The target is an acyl-CoA thioesterase from a Gemmatimonadaceae bacterium.

Target sequence: MRYAETDQMGVVYHANYLVWCEIGRTDFIRELGTPYAELEKENIALAVVDAKLRFHGAARYDDLIRVTTSLKEVRSRMITFDYLIEHAETGSRFVSASTTLASINRDSKPVSLPADLRRKLENALT

Starting nanobody, numbered sequentially along the chain: QVQLVETGGGLVQPGGSLRLSCTASGFTFSSYIMTWYRQAPGKQRELVAVIAALGNVTNYTDSVRGRFTISRDNTKNMVYLQMNSLKPEDTAVYYCNVYWLDSWGQGTQVTVSS

This is the structural model for those sequences.
Amino acid sequence: MRYAETDQMGVVYHANYLVWCEIGRTDFIRELGTPYAELEKENIALAVVDAKLRFHGAARYDDLIRVTTSLKEVRSRMITFDYLIEHAETGSRFVSASTTLASINRDSKPVSLPADLRRKLENALT
Amino acid sequence: QVQLVETGGGLVQPGGSLRLSCTASGFTFSSYIMTWYRQAPGKQRELVAVIAALGNVTNYTDSVRGRFTISRDNTKNMVYLQMNSLKPEDTAVYYCNVYWLDSWGQGTQVTVSS
Repeated sequence: MRYAETDQMGVVYHANYLVWCEIGRTDFIRELGTPYAELEKENIALAVVDAKLRFHGAARYDDLIRVTTSLKEVRSRMITFDYLIEHAETGSRFVSASTTLASINRDSKPVSLPADLRRKLENALT
Repeated sequence: QVQLVETGGGLVQPGGSLRLSCTASGFTFSSYIMTWYRQAPGKQRELVAVIAALGNVTNYTDSVRGRFTISRDNTKNMVYLQMNSLKPEDTAVYYCNVYWLDSWGQGTQVTVSS
């Protein structure tokens, strides 16, 4: 399993855990070399179809947030990420999360992940 | 191609209100978080507000909290910023954006002046 960290600094992001997850997975995929802009040129989006959150503590308005994103699973049309959301300075845990994304086209119909992206994700699992 | 077109700016007096609109095309709008940024002359572009894909979660920078409201209409591919109790320090060009996009629209000018 491979992971990546994203430091999120911004007054508008505290306490919105799903926003932090989206930032984390977007940066993860960009670092593999497939920016979301390239997926949209191919009429492919990654839509959340399932999410699980476990709350450990509350983030405050001015907390600095660290999001650690780990790739859990890749299928032909789905990707599952795990997330750990912590105070960036103290290491206090706020949320553990998991999301499953489905690959869809602009008509919201399931489509296979682009082969290049799937290969990069599968390589990141090893 | 992704296009983001901002409208609704103008000249208003302090204490006034404006409603900004952003029309989005060329991507799957309903799947992404949308944001408003602003840039005052001589300053860096700063985040103003954010809204989750379903519209059910919002957040704001402290200087606008309680005065500005972000909203979206996924059936029209639009995001809005209702700006109330405007102050001279809100004068800026306002831009909407999606987190992963590296380019910007032209923005819409908001000027708050007596």

Every structure and effect described here is a computed prediction, not a measurement.

## Variant 1: W100L and D102E

Both edits fall in the binder's CDR3 loop. Trp100 rests against target Thr26, Tyr36, Ala37 and Glu40, while Asp102 has no consistent partner.

The pair is predicted to impair binding, so the starting design remains the incumbent, the best so far. No reliable pose emerges, but leucine may be too small to cover the surface that tryptophan spans.

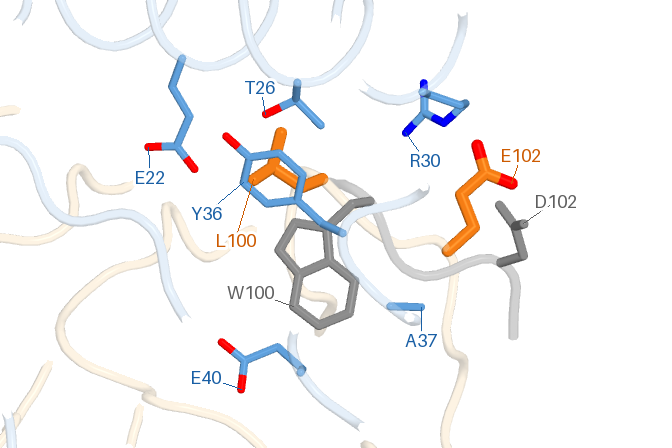
W100L and D102E overlaid on the incumbent's pose near target Tyr36 and Glu40, with old side chains gray, new ones orange and target residues blue. Dashes in these pictures mark polar contacts in a single prediction; some don't hold up in repeat predictions, and the text doesn't count them.

## Variant 2: T28P and V50F

Thr28, in CDR1, lies against target Ala45 and hydrogen-bonds to target Glu40 through both backbone and side chain. Val50, in CDR2, only grazes target Val19.

This variant underperforms in silico, and its placement is uncertain. Proline lacks both a backbone NH and a hydroxyl, which could explain the loss, although the bulkier phenylalanine may contribute.

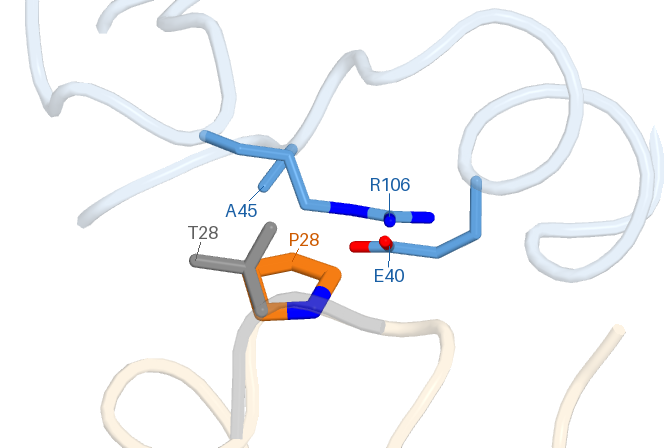
T28P overlaid on the incumbent's pose beside target Glu40, Ala45 and Arg106.

## Variant 3: F27M and S31K

In CDR1, Phe27 leans on target Glu40, and Ser31 brushes target Glu22, Ala45, Ala47 and Ile104.

The edits are predicted to diminish binding. Without a dependable pose, removal of the aromatic ring and crowding by the long lysine remain equally plausible causes.

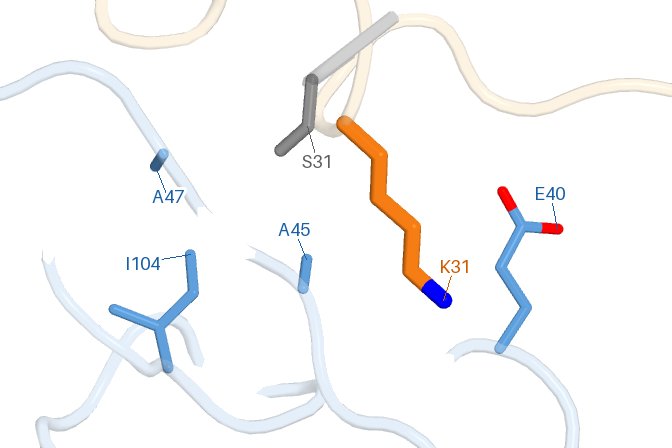
S31K with target Ala45, Ala47 and Ile104.

## Variant 4: F27W and I33T

Binder Phe27 contacts target Glu40. Ile33, also in CDR1, touches target Val19 and Glu22, and its backbone hydrogen-bonds to that glutamate.

The modelled interface improves greatly, and this variant becomes the incumbent. Trp27 still meets target Glu40, while Thr33 keeps the Val19 contact and the backbone bond and adds a side-chain hydrogen bond to target Glu22. Elsewhere, binder Ser31 settles against target Ala47, and binder Thr28 loses a hydrogen bond to Glu40. A hydroxyl probably suits the neighbouring carboxylate better than a hydrocarbon does, though the two edits' shares cannot be separated.

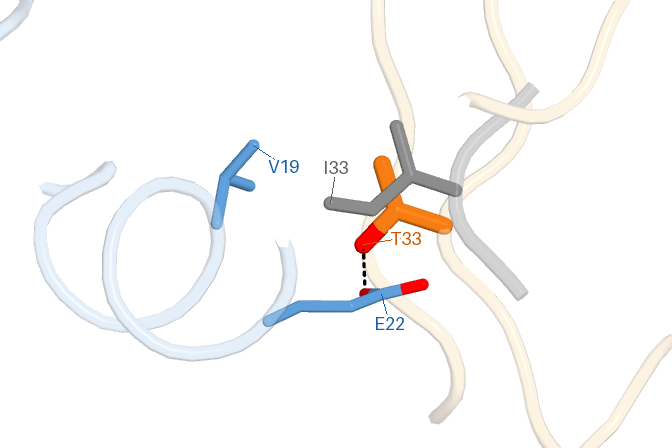
I33T beside target Val19 and Glu22.

## Variant 5: G26L and Y99R

The backbone of Gly26, in CDR1, hydrogen-bonds to target Arg106. Tyr99, in CDR3, lies across target Ile23, Thr26 and Asp27 and hydrogen-bonds to the aspartate.

The combination is predicted to be strongly deleterious. Leu26 touches target Glu40, and Arg99 meets target Ile23 and forms a salt bridge with Asp27. The pose shifts: binder Trp27 gains target Asn43, Ile44 and Ala45, but binder Ser31 and Thr33 leave Ala47 and Val19, respectively. The salt bridge may be poor compensation for aromatic packing against this helix.

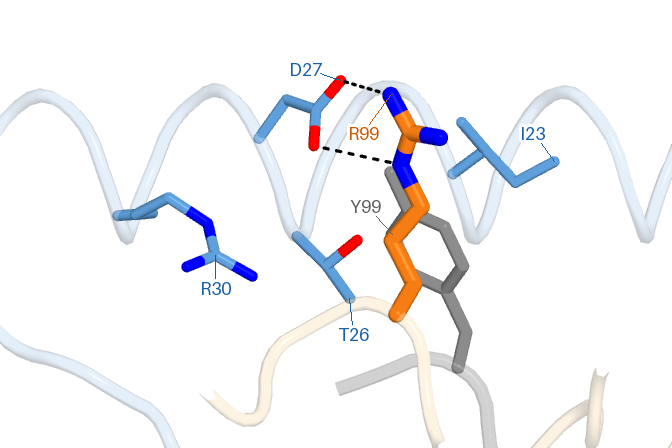
Y99R with target Ile23, Thr26, Asp27 and Arg30.

## Variant 6: T33Y and W100M

Binder Thr33 touches target Val19 and hydrogen-bonds to Glu22, while binder Trp100 covers target Tyr36, Ala37 and Glu40.

The variant underperforms by a wide margin in silico and cannot be placed reliably. Tyrosine is probably too long to reproduce threonine's hydrogen bond, and methionine lacks tryptophan's broad, flat face.

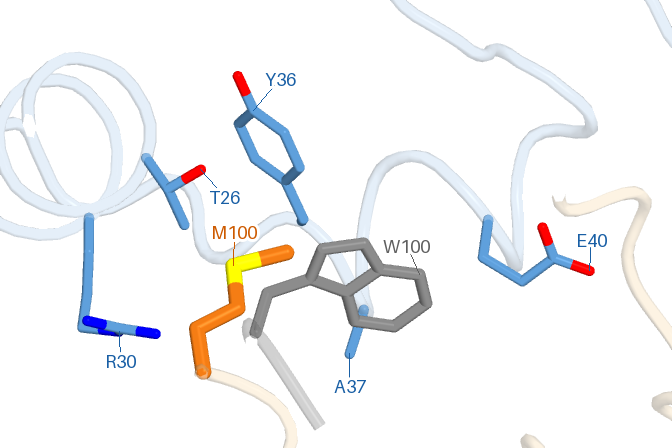
W100M overlaid on the incumbent's pose near target Tyr36, Ala37 and Glu40.

## Variant 7: G26Y and W100E

Binder Gly26 offers its backbone to target Arg106, and binder Trp100 sits on the helix bearing target Tyr36, Ala37 and Glu40.

These edits are predicted to impair binding severely. The resulting pose is uncertain, but a glutamate at binder position 100 would give up aromatic packing and might repel target Glu40. The tyrosine's part is unknown.

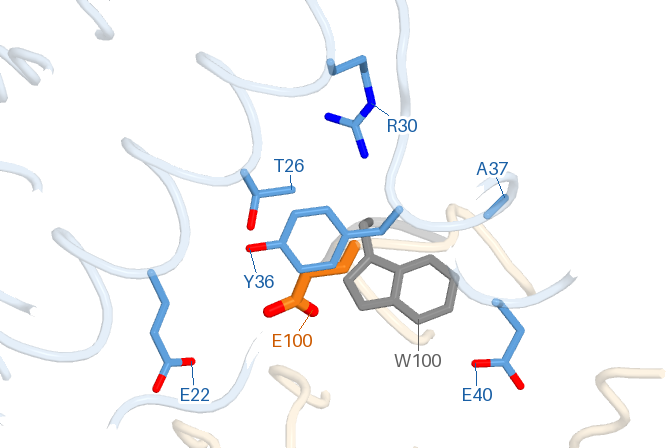
W100E with target Arg30, Tyr36 and Glu40.

## Variant 8: W27E and Y32I

Two CDR1 aromatics change together: Trp27, which contacts target Glu40, and Tyr32, which rests on target Tyr36 and Ala45.

The pair is predicted to diminish binding sharply, leaving no trustworthy pose. Losing both rings likely removes considerable packing, and the new glutamate would sit near the target's acidic Glu40.

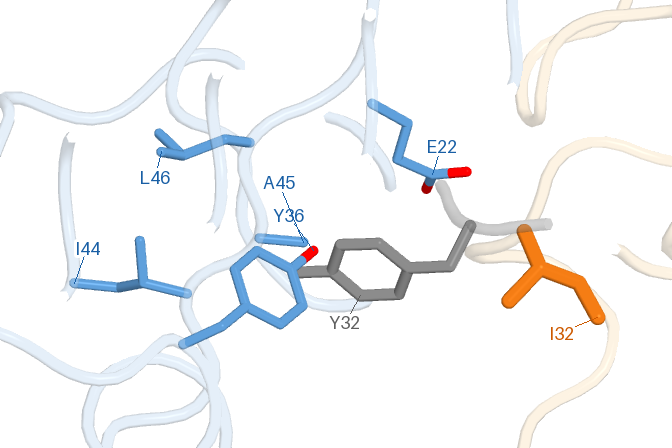
Y32I among target Tyr36, Ala45 and Leu46.

## Variant 9: S31D and T33V

Binder Ser31 lies against target Ala47. Binder Thr33 touches target Val19 and bonds to Glu22 through backbone and hydroxyl.

The modelled interface deteriorates greatly, and the new contacts cannot be assigned. Valine has nearly threonine's shape but no hydroxyl, which suggests that the bond to target Glu22 matters. However, an aspartate beside the target's nonpolar Ala47 could also be costly.

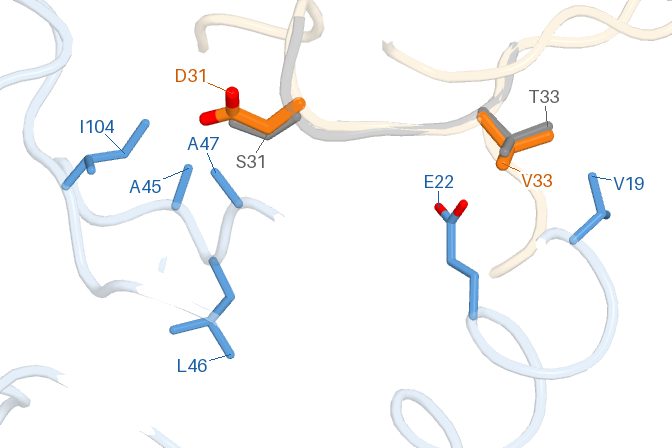
T33V and S31D overlaid on the incumbent's pose near target Val19, Glu22 and Ala47.

## Variant 10: T28K and T33R

In the incumbent, Thr28 only skims target Asn105 and Arg106, whereas Thr33 engages target Val19 and Glu22.

In silico, this variant falls far short and has no dependable pose. Although arginine complements the charge of target Glu22, it may be too long for the space that threonine occupies.

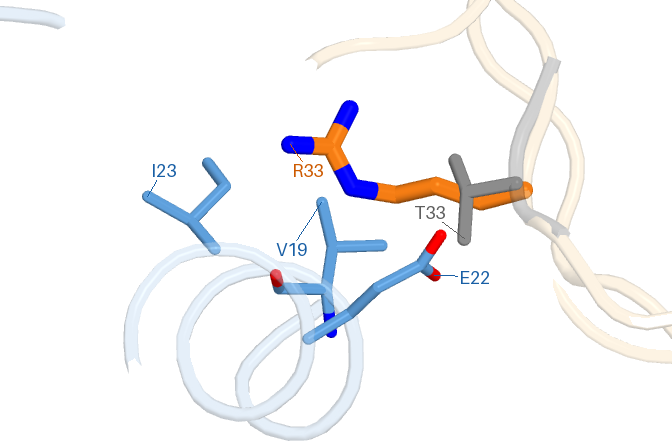
T33R overlaid on the incumbent's pose beside target Val19, Glu22 and Ile23.

## Variant 11: Y32F and T33N

Binder Tyr32 contacts target Tyr36 and Ala45, and its neighbour Thr33 holds target Val19 and Glu22.

Together the edits are predicted to be highly deleterious, with the binder's placement left unclear. Asparagine can donate hydrogen bonds, but perhaps not with the geometry that target Glu22 requires. The missing tyrosine hydroxyl may matter too.

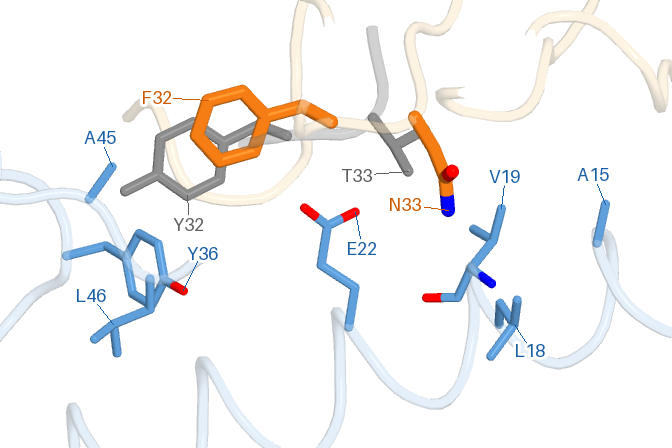
Y32F and T33N with target Val19, Glu22, Tyr36 and Leu46.

## Variant 12: G26T

This single edit replaces binder Gly26, whose backbone hydrogen-bonds to target Arg106.

It is predicted to improve binding and is carried forward in the new incumbent. Binder Thr26 touches target Glu40 and hydrogen-bonds to it. Binder Trp27 moves from that glutamate onto target Asn43 and Ile44, hydrogen-bonding to the asparagine. The gain plausibly comes from both the added hydroxyl and the reseated tryptophan.

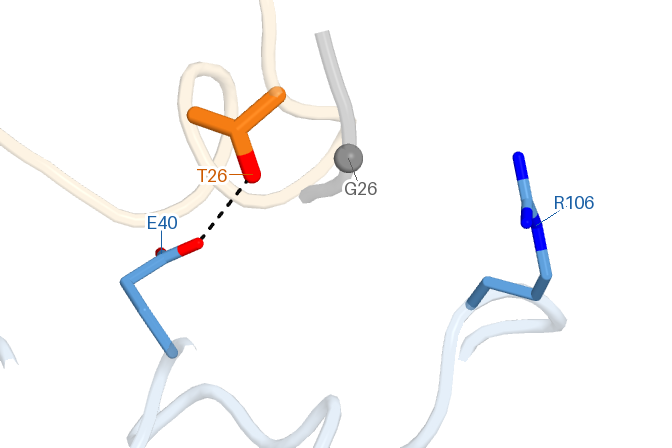
G26T with target Glu40 and Arg106.

## Variant 13: Y99K and W100Y

Binder Tyr99 covers target Ile23 and Thr26 and hydrogen-bonds to Asp27. Binder Trp100 spans target Tyr36, Ala37 and Glu40.

The modelled interface deteriorates markedly. Lys99 finds no lasting partner, while Tyr100 keeps target Tyr36 and hydrogen-bonds to Glu40. Binder Asp62 gains target Tyr61, but binder Val2 and Thr26 stop packing against Glu40, and Trp27 loses its bond to target Asn43. Reduced nonpolar contact from CDR3 is a likely cause.

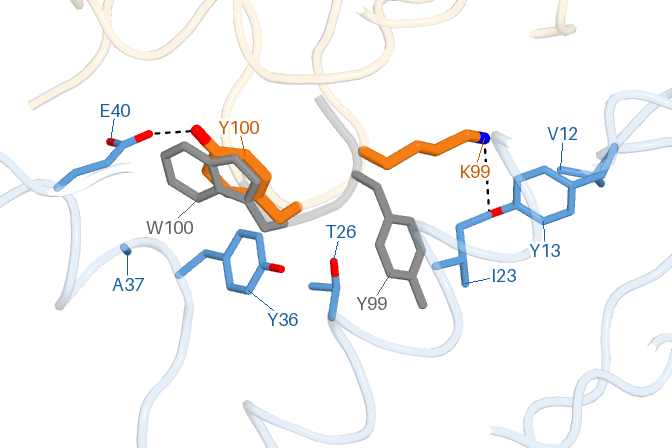
W100Y and Y99K with target Ile23, Thr26, Tyr36 and Glu40.

## Variant 14: T28Y and Y99F

Binder Thr28 now hydrogen-bonds to target Glu40 and touches Ala45. Binder Tyr99 lies on target Ile23 and Thr26 and bonds to Asp27.

The edits are predicted to diminish binding substantially. Tyr28 spreads over target Glu40, Asn43, Ile44 and Ala45, bonding to the backbone of Glu40 and Ile44, and Phe99 meets target Val19 and Ile23. The binder shifts, its Asp62 gaining target Tyr61 while its Thr26 loses Glu40 and its Trp27 loses Ile44. The bulky tyrosine may win its contacts at its neighbours' expense.

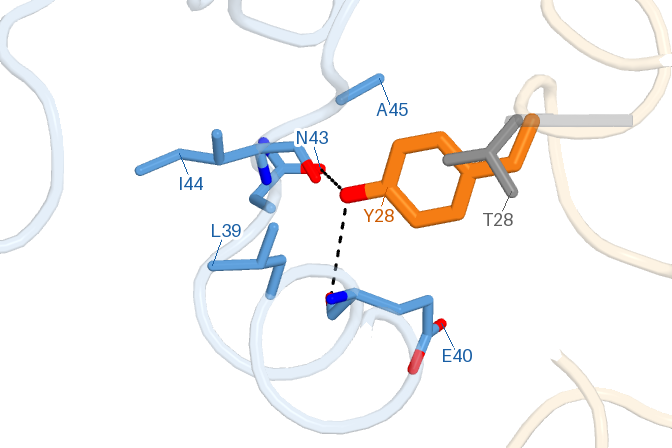
T28Y with target Glu40, Asn43, Ile44 and Ala45.

## Variant 15: L54S and Y99F

Leu54, in CDR2, has no stable contact with the target. Binder Tyr99 rests on target Ile23 and Thr26 and hydrogen-bonds to Asp27.

This variant outperforms the incumbent in silico and replaces it. Ser54 also lacks a partner. Phe99 gives up Asp27, lies against target Val19, Glu22 and Ile23, and bonds through its backbone to target Arg30, which also gains a salt bridge with binder Asp102. These gains seem to outweigh the lost packing of binder Thr26 on Glu40 and Trp100 on Ala37, though L54S may contribute. Since variant 14 shares Y99F, T28Y is the likelier cause of that loss.

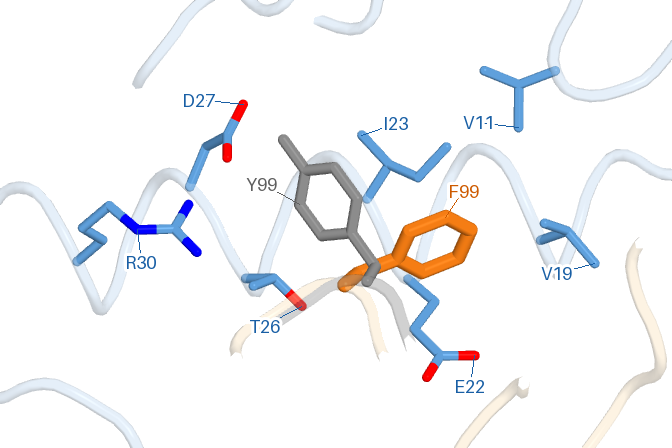
Y99F among target Val19, Glu22, Ile23, Asp27 and Arg30.

## Variant 16: T28I and Y32W

Binder Thr28 bonds to target Glu40 and touches Ala45. Binder Tyr32 contacts target Tyr36 and Ala45 and now hydrogen-bonds to the backbone of target Leu46.

The pair is predicted to impair binding greatly. Ile28 retains only target Ala45, and Trp32 only target Tyr36. Binder Thr26 and Trp27 also lose their hydrogen bonds, although Trp100 regains target Ala37. Removing both hydroxyls probably loosens the polar network that positions CDR1.

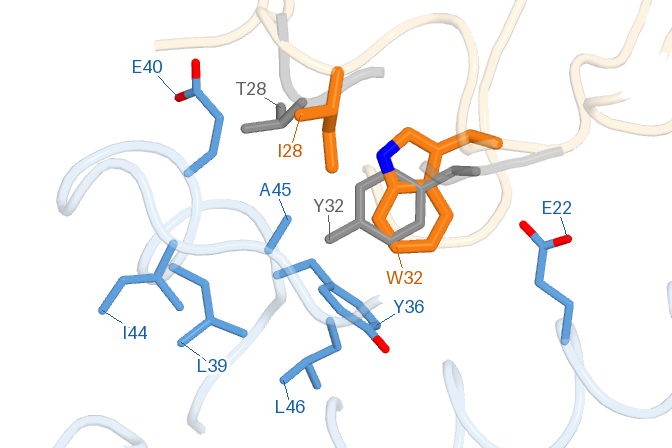
Y32W and T28I with target Tyr36, Glu40, Ala45 and Leu46.

## Variant 17: S31R

Binder Ser31 makes only glancing contact with target Ala45, Leu46, Ala47 and Ile104, all in strands.

The edit is predicted to be deleterious. Arg31 reaches target Ile104 and hydrogen-bonds to Ser108, while binder Trp27 and Trp100 regain target Glu40 and Ala37, respectively. However, Trp27 loses Ile104 and its bond to target Asn43, and binder Thr28 leaves Ala45. Arginine appears to compete with the tryptophan for the same surface.

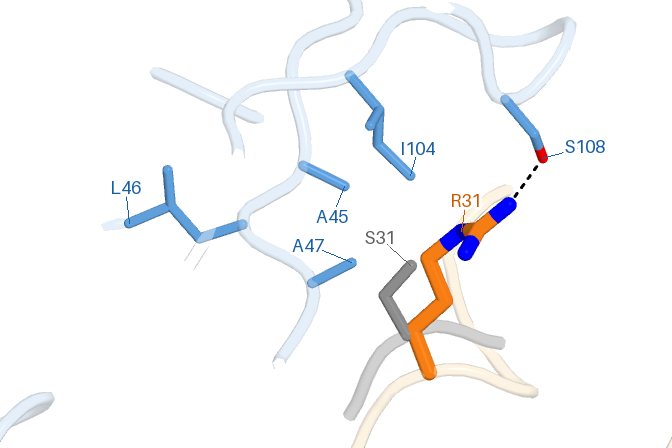
S31R with target Ala47, Ile104 and Ser108.

## What the target wants

The best design is variant 15, which carries G26T, F27W, I33T, L54S and Y99F. It far outperforms the starting nanobody in silico, and its interface is predicted with confidence.

Final sequence: QVQLVETGGGLVQPGGSLRLSCTASTWTFSSYTMTWYRQAPGKQRELVAVIAASGNVTNYTDSVRGRFTISRDNTKNMVYLQMNSLKPEDTAVYYCNVFWLDSWGQGTQVTVSS

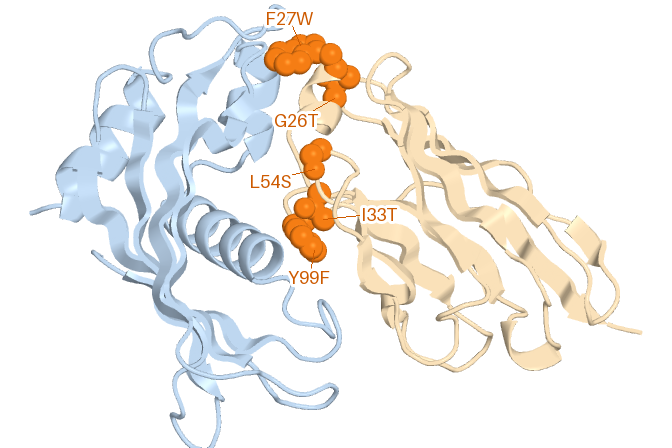
The final complex, with the target pale blue, the binder pale orange and side chains that differ from the start as orange spheres.

The predictions favor small hydroxyl-bearing side chains in CDR1 facing the target's glutamates: threonine at binder positions 26 and 28 for Glu40, and at 33 for Glu22. Between them, they favor tryptophan at 27, lying across target residues 43 to 45 and 104 to 106, a small residue at 31, and tyrosine at 32, which both packs and bonds to the target's backbone.

In CDR3 they favor aromatic rings, with Phe99 on target Val19 and Ile23 and Trp100 on target Tyr36 and Glu40, alongside an acidic Asp102 paired with target Arg30.

They disfavor variants with charges at binder positions 27, 31, 99 or 100, bulky replacements at 28 or 33, or missing CDR1 hydroxyls, although most of this evidence comes from paired edits. An added hydrogen bond or salt bridge is not enough for a predicted gain when it costs neighbouring residues more useful contacts.